# Mutating a minibinder against a nucleotide-diphospho-sugar transferase domain

The target is a nucleotide-diphospho-sugar transferase domain-containing protein from Enterobacterales.

Target sequence: MYSPVFVSFFTGNWIYPQMAERLADSLDGLGLHHDIRGIESGDNWLANTRLKAGFIRQMLDVYPRIVWVDADSDIHKLPHMLLNFREDLFLRPHSTVPGRAWHVSVMGWSSNNRTKALCDDWSWFADAYGGTDEAAFDAVIRRHQMGLTIGSMPLEYHRLPHETAENVVITIGISKDSDKMRIKYGDGFK

Starting binder: MEKKTFEEIKRIFTTDEVDKLSPEEIKELYQQLMGMLDEGNPEMYKVEELIQDLLLDKMDKLKR

Predicted starting complex, target first:
Amino acid sequence: MYSPVFVSFFTGNWIYPQMAERLADSLDGLGLHHDIRGIESGDNWLANTRLKAGFIRQMLDVYPRIVWVDADSDIHKLPHMLLNFREDLFLRPHSTVPGRAWHVSVMGWSSNNRTKALCDDWSWFADAYGGTDEAAFDAVIRRHQMGLTIGSMPLEYHRLPHETAENVVITIGISKDSDKMRIKYGDGFK
Amino acid sequence: MEKKTFEEIKRIFTTDEVDKLSPEEIKELYQQLMGMLDEGNPEMYKVEELIQDLLLDKMDKLKR
């Protein structure tokens, strides 16, 4: 079984290339294979979040296993559970939002016909109807999940900025931390 | 289309008023609802799910 490839994309606007470089550096420091690509921005930030499904779909044609991470993520330790998952999907369950089942900022994907079909629907729904990547995923996963194996990722592997955890493996949305704000906005903001 | 309250969106999608809407109107109301979602009000997410199911049914038909 092959090690997964860590994948992400960034747009060329503002601080996003710097965040992607930081993510790549954290992956390199841990000896993890990755494929992080610059792509053209959509019309706005919300439109850019909807590009995720199409990008993941593309990566499933290239790699037998991938780990998606949002470009503003930081990997602190070797993520053993993400390296060893065998399920079609490896996701953190939502615990506090009543209309959402899964977080989508760190996702393990095995490449097969079932996961590709899910990604096709996710991409189509997001392109056609808009909304956030998470809302679109929640909509489509309800029609697919009975045919998929889904493993559960603990909070330490997907720690959101407002959450507290010991022994964090991956932090998400680093832009809300004061050091991360300097990376995100640069010294040129007054 | 004018901005609607949650109660107006709920009424539209829980009655046969939805049958009078164009695809673009359904999309706009979906986006309005997503912009007002409140974790303290689980009913909003149930209405979102109703709208999502309609959109998924249209998606399945368009793929044929």
């Amino acid at each position: 079984m092959y090690s997964p490839v860590f994948v992400s994309f960034f747009t060329g606007n503002w601080i996003y290339p710097q965040m992607a470089e930081r993510l790549a550096d954290s992956l390199d420091g841990l000896g993890l294979h990755h494929d992080i690509r610059g792509i053209e921005s959509g019309d706005n930030w919300l439109a850019n979040t909807r590009l995720k499904a199409g990008f993941i779909r593309q990566m499933l044609d290239v790699y037998p296993r991938i780990v998606w991470v949002d470009a503003d993520s930081d990997i602190h330790k070797l993520p053993h559970m993400l390296l060893n998952f065998r399920e079609d999907l490896f996701l953190r369950p939502h615990s506090t939002v009543p209309g959402r089942a899964w977080h989508v900022s760190v996702m393990g994907w095995s490449s097969n016909n079932r996961t590709k079909a899910l990604c096709d629907d996710w991409s189509w729904f997001a392109d056609a109807y808009g909304g956030t990547d998470e809302a679109a995923f929640d909509a489509v996963i309800r029609r697919h999940q009975m045919g998929l194996t889904i493993g559960s990722m603990p909070l330490e592997y997907h720690r959101l900025p407002h959450e507290t955890a010991e022994n964090v493996v991956i932090t998400i949305g680093i832009s809300k931390d004061s050091d991360k704000m300097r990376i995100k906005y640069g010294d040129g903001f007054k | 289309m004018e901005k609607k309250t949650f109660e107006e969106i709920k009424r539209i999608f829980t009655t046969d008023e939805v049958d009078k809407l164009s695809p673009e109107e359904i999309k706009e109301l979906y986006q309005q609802l997503m912009g007002m979602l409140d974790e303290g009000n689980p009913e909003m997410y149930k209405v979102e799910e109703l709208i999502q199911d309609l959109l998924l049914d249209k998606m399945d038909k368009l793929k044929r």

All structures and binding effects here are computed, not measured.

## Round 1

Variant L55->F/L56->A gives a large loss in predicted affinity. Both leucines sit on binder helix 4: L55 rests against target F125 and Y129, and L56 against F125, A139, V140 and R143. The variant has no reliable pose. Phenylalanine may crowd this hydrophobic patch while alanine underfills it.

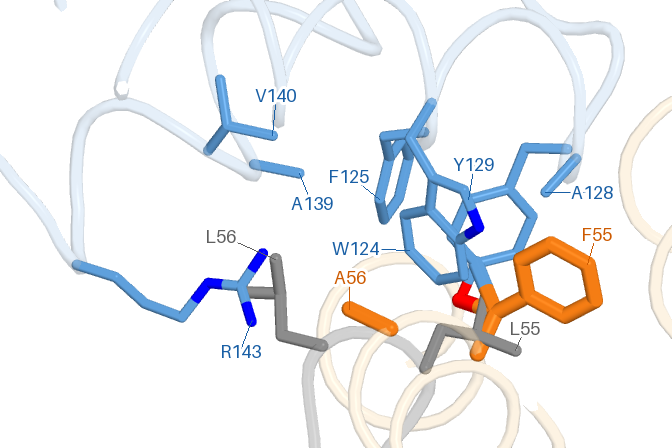
L55->F/L56->A near target F125, Y129, A139 and V140, with old side chains gray, new ones orange and target residues blue. The close-ups each come from a single predicted structure, whose polar contacts are dashed; the text counts only contacts that most of the models share.

## Round 2

With D57->N/K63->Y, predicted binding weakens. These helix 4 residues trade their salt bridges, to target R143 and D121 respectively, for hydrogen bonds to the same partners. Binder D53 also loses its bridge to R143. Weaker charge pairing is a plausible cause, though the two mutations can't be separated.

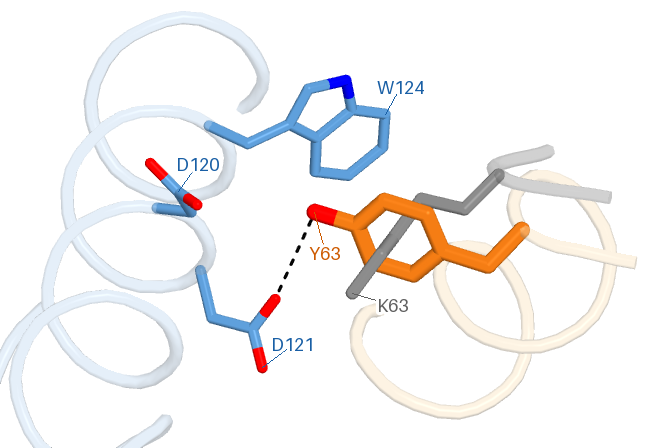
K63->Y beside target D120, D121 and W124.

## Round 3

The binder with Y45->T/E49->Y is a far weaker predicted hit than the incumbent. On helix 4, Y45 lies across the target's V97–R100 loop, and E49 pairs with target R142. No trustworthy pose emerges. Threonine probably covers too little of the loop, and tyrosine cannot replace the salt bridge.

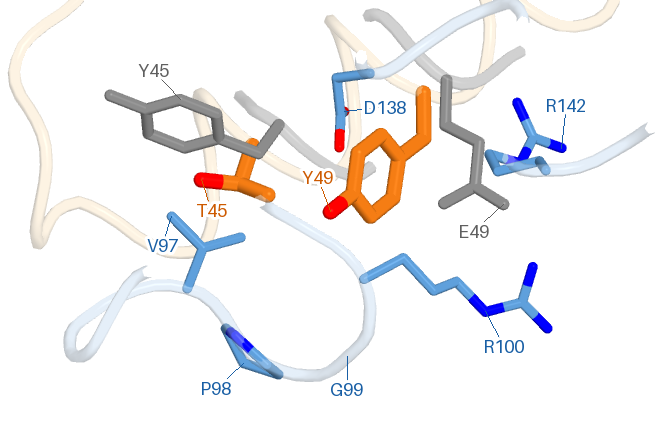
Y45->T/E49->Y by target V97–R100, D138 and R142.

## Round 4

The model suggests that L37->W/Q52->I leaves affinity much lower than before. Binder loop residue L37 only grazes target R100, whereas Q52 on helix 4 touches A139 and hydrogen-bonds to R142 and the A135 backbone. The variant cannot be placed with confidence. Isoleucine's side chain can make neither bond, though tryptophan's bulk could also be responsible.

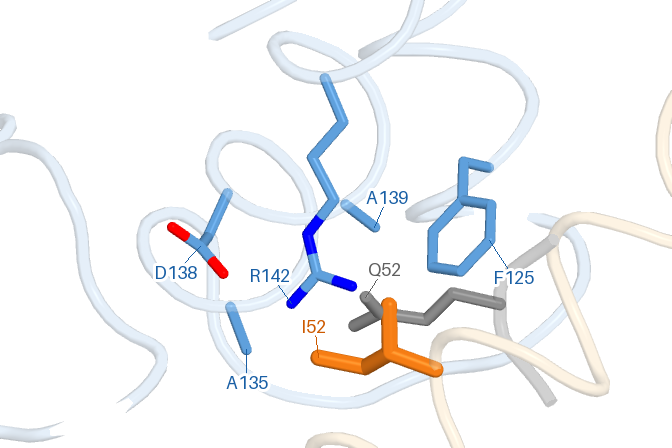
Q52->I among target F125, A135, A139 and R142.

## Round 5

For D53->S/L55->M, the predicted outcome is a steep drop in affinity. In the incumbent, D53 on helix 4 bridges target R142 and R143, while L55 meets the aromatic rings of F125 and Y129. With no dependable pose, I can only infer that losing the charge, the leucine's shape, or both is costly.

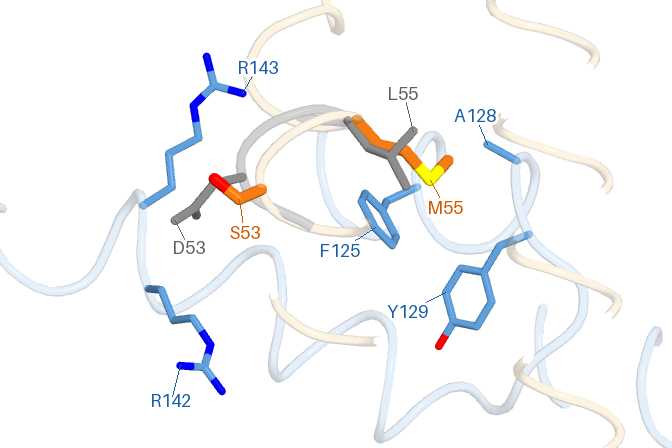
D53->S/L55->M near target F125, Y129, R142 and R143.

## Round 6

Per the model, binding after E48->Y/L55->V moves sharply downward. The pose is again uncertain. Tyrosine removes the charge that pairs E48, on helix 4, with target R100. Valine is shorter than leucine and less comfortable in a helix, so it may fit poorly against target F125 and Y129.

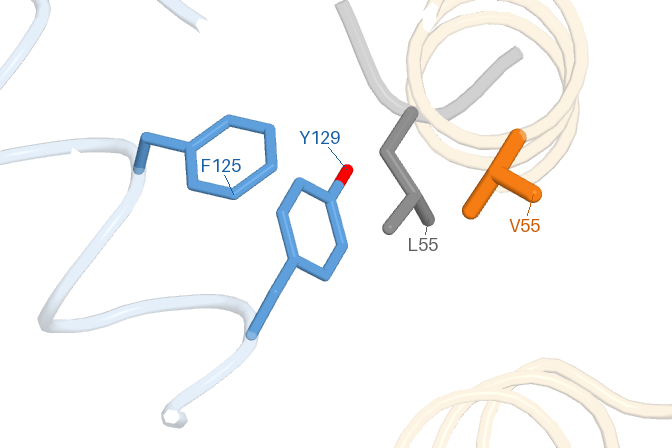
L55->V overlaid on the earlier design's pose, beside target F125 and Y129.

## Round 7

Variant D57->K/L62->A shows roughly unchanged predicted affinity, and the incumbent stays. K57 makes no lasting contact, and both binder D57 and D53 lose their bridges to target R143. Near the end of helix 4, A62 still touches target W124 as leucine did. Those bridges look dispensable here, which hints that K63->Y matters more in round 2.

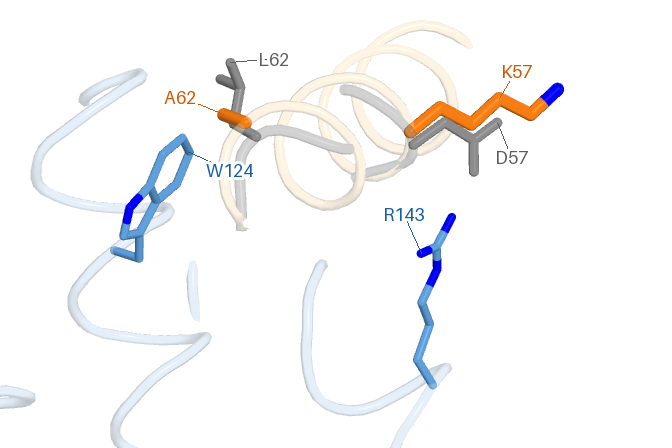
D57->K/L62->A near target W124 and R143.

## Round 8

With L55->Q, modelled binding weakens. Glutamine still touches target F125 and Y129, but the backbone hydrogen bond from position 55 to Y129 disappears. On binder helix 3, Y30 loses F125 and Q31 loses its bond to the Y129 backbone, although M34 gains A135. The D53 bridge to target R143 also goes. A polar amide seems a poor match for this aromatic patch.

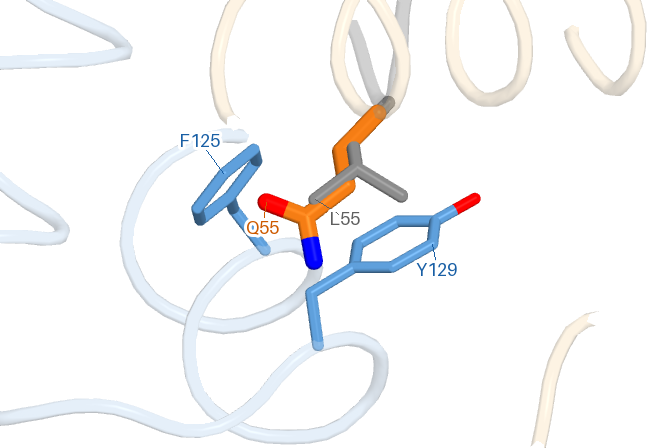
L55->Q against target F125 and Y129.

## Round 9

The binder with M34->Q/E49->K is a stronger predicted hit and becomes the incumbent. Q34 on helix 3 keeps methionine's contact with target G131. K49 gives up the bridge to target R142, forms one with D138, and hydrogen-bonds to the G99 backbone.

These new partners may outweigh the like charge of nearby R142 and two lost contacts, binder Y45 with G99 and D53 with R143. Neither mutation is tested alone, so they share the credit.

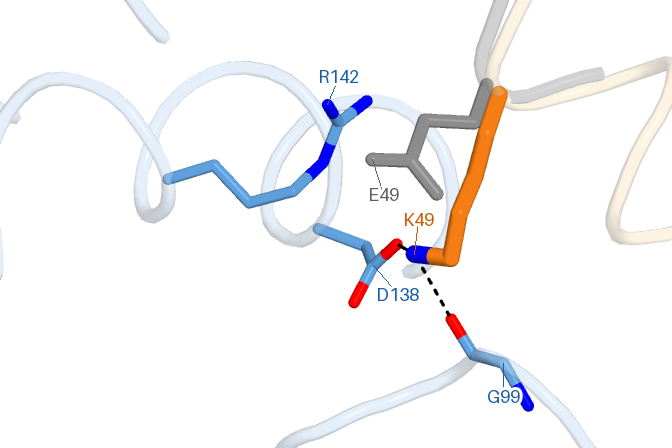
E49->K among target G99, D138 and R142.

## Round 10

The model suggests that Q34->N/E39->D leaves affinity far below the incumbent's. Each side chain shortens by one carbon. N34 exchanges contact with target G131 for a hydrogen bond to the T132 backbone, while D39, in the binder loop, no longer stays against target V97. Reach may matter more here than an extra hydrogen bond.

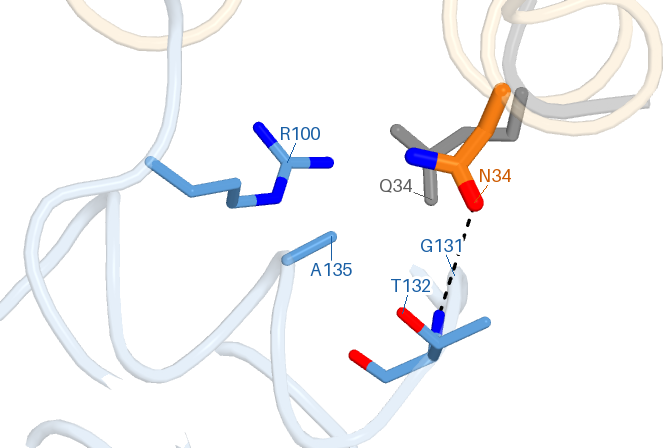
Q34->N near target G131, T132 and A135.

## Round 11

For K58->P/L62->E, the prediction is a large loss of affinity. K58 only brushes target Y129, and L62 leans on W124. The variant finds no convincing pose. Proline probably disrupts helix 4, which carries most of the interface, and glutamate puts a charge where a nonpolar side chain met tryptophan.

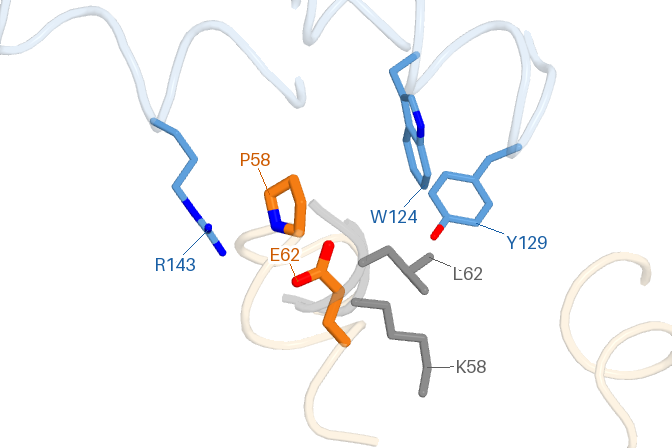
K58->P/L62->E overlaid on the earlier design's pose, near target W124, Y129 and R143.

## Round 12

Per the model, binding after E48->V/D60->E falls steeply. On helix 4, E48 bridges target R100 and D60 bridges R143, but the variant's pose is too uncertain to read. Glutamate preserves the charge at 60, so losing the charge at 48 is the likelier cause.

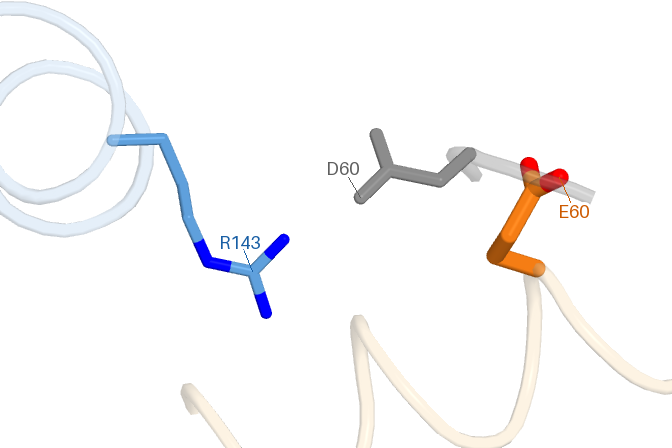
D60->E overlaid on the earlier design's pose, beside target R143.

## Round 13

Variant D60->Y brings a gain in predicted affinity and is carried forward. In place of aspartate's salt bridge, tyrosine lies against target R143 and D121 and hydrogen-bonds to D121. Binder D53 regains its bridge to R143, and Q52 picks up F125. The ring probably helps by covering more surface while D53 supplies the countercharge.

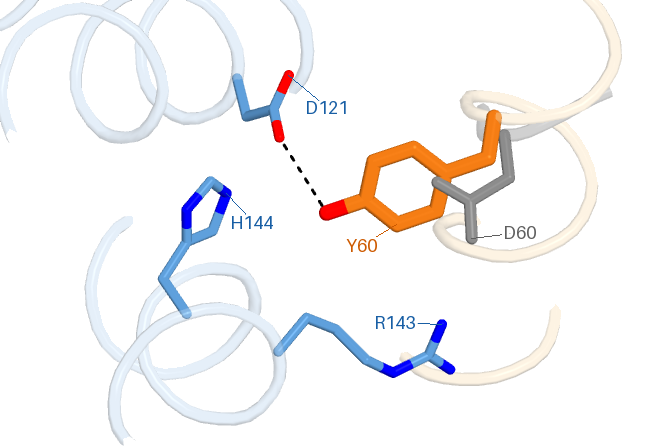
D60->Y near target D121, R143 and H144.

## Round 14

With E39->V/K58->I, predicted binding improves, giving a new incumbent. V39 touches target V97 as glutamate did, and I58, like lysine, scarcely meets Y129. These unchanged contacts don't explain the gain. A nonpolar partner may suit V97 better, but either mutation could be responsible.

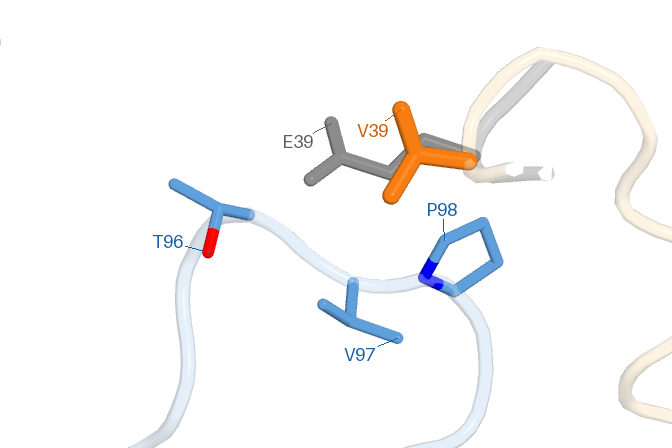
E39->V beside target T96, V97 and P98.

## Round 15

The binder with Y30->V/D53->W is a much weaker predicted hit than the incumbent. Y30 reaches from helix 3 to target F125 and Y129, while D53 pairs with R142 and R143. No credible pose results. Valine likely leaves a gap by the aromatic rings, and tryptophan offers the arginines bulk without charge.

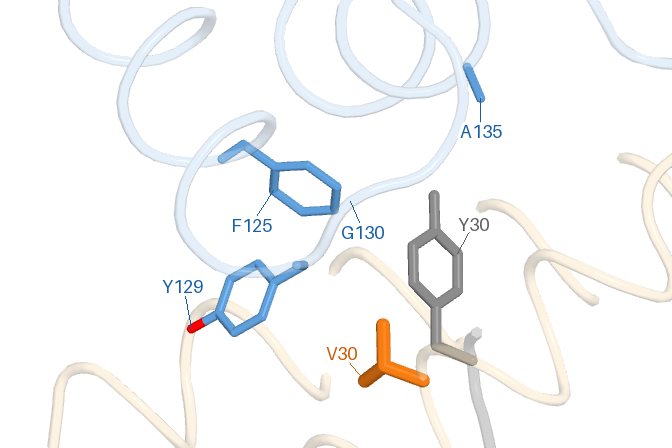
Y30->V overlaid on the earlier design's pose, near target F125 and Y129.

## Round 16

The model suggests that E48->A leaves affinity far lower than before. The salt bridge to target R100 disappears, and alanine makes no stable contact in its place. This single mutation points to the bridge as an anchor, consistent with the losses in rounds 6 and 12, which also remove it.

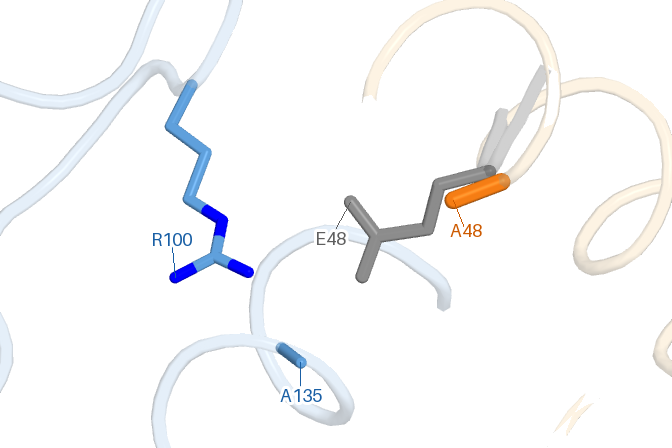
E48->A near target R100 and A135.

## What this target wants

The best design is the round 14 incumbent, carrying M34->Q/E39->V/E49->K/K58->I/D60->Y. It has a confidently modelled interface and is predicted to bind far better than the starting design.

Final binder: MEKKTFEEIKRIFTTDEVDKLSPEEIKELYQQLQGMLDVGNPEMYKVEKLIQDLLLDIMYKLKR

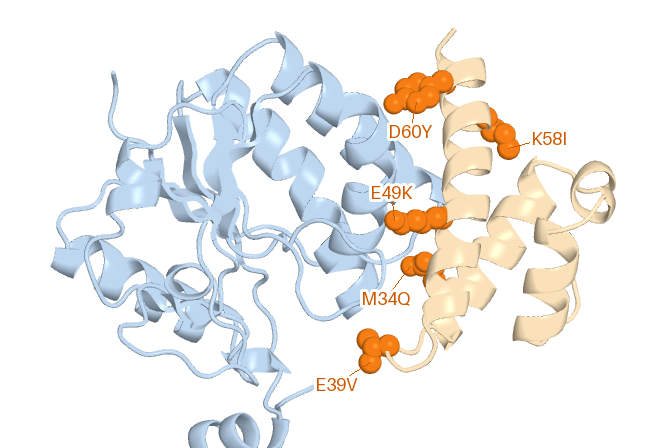
The final complex, with the target pale blue, the binder pale orange and side chains that differ from the start as orange spheres.

The predictions favor a hydrophobic center, with binder Y30, L55, L56 and M59 around target F125 and Y129, and Y45 across the V97–R100 loop. Single mutations support leucine over glutamine at 55, an acid at 48 facing target R100, and tyrosine at 60 spanning D121 and R143.

Evidence from paired mutations is less direct. It favors keeping binder Q52 for its hydrogen bonds, D53 for the target's arginines and K63 for D121. Q34 with K49 helps in the model, as does V39 with I58, while positions 57 and 62 tolerate lysine and alanine together.

The predictions argue against removing the charge at 48, shrinking the central hydrophobic side chains, shortening 34 and 39 together to asparagine and aspartate, or putting proline in helix 4.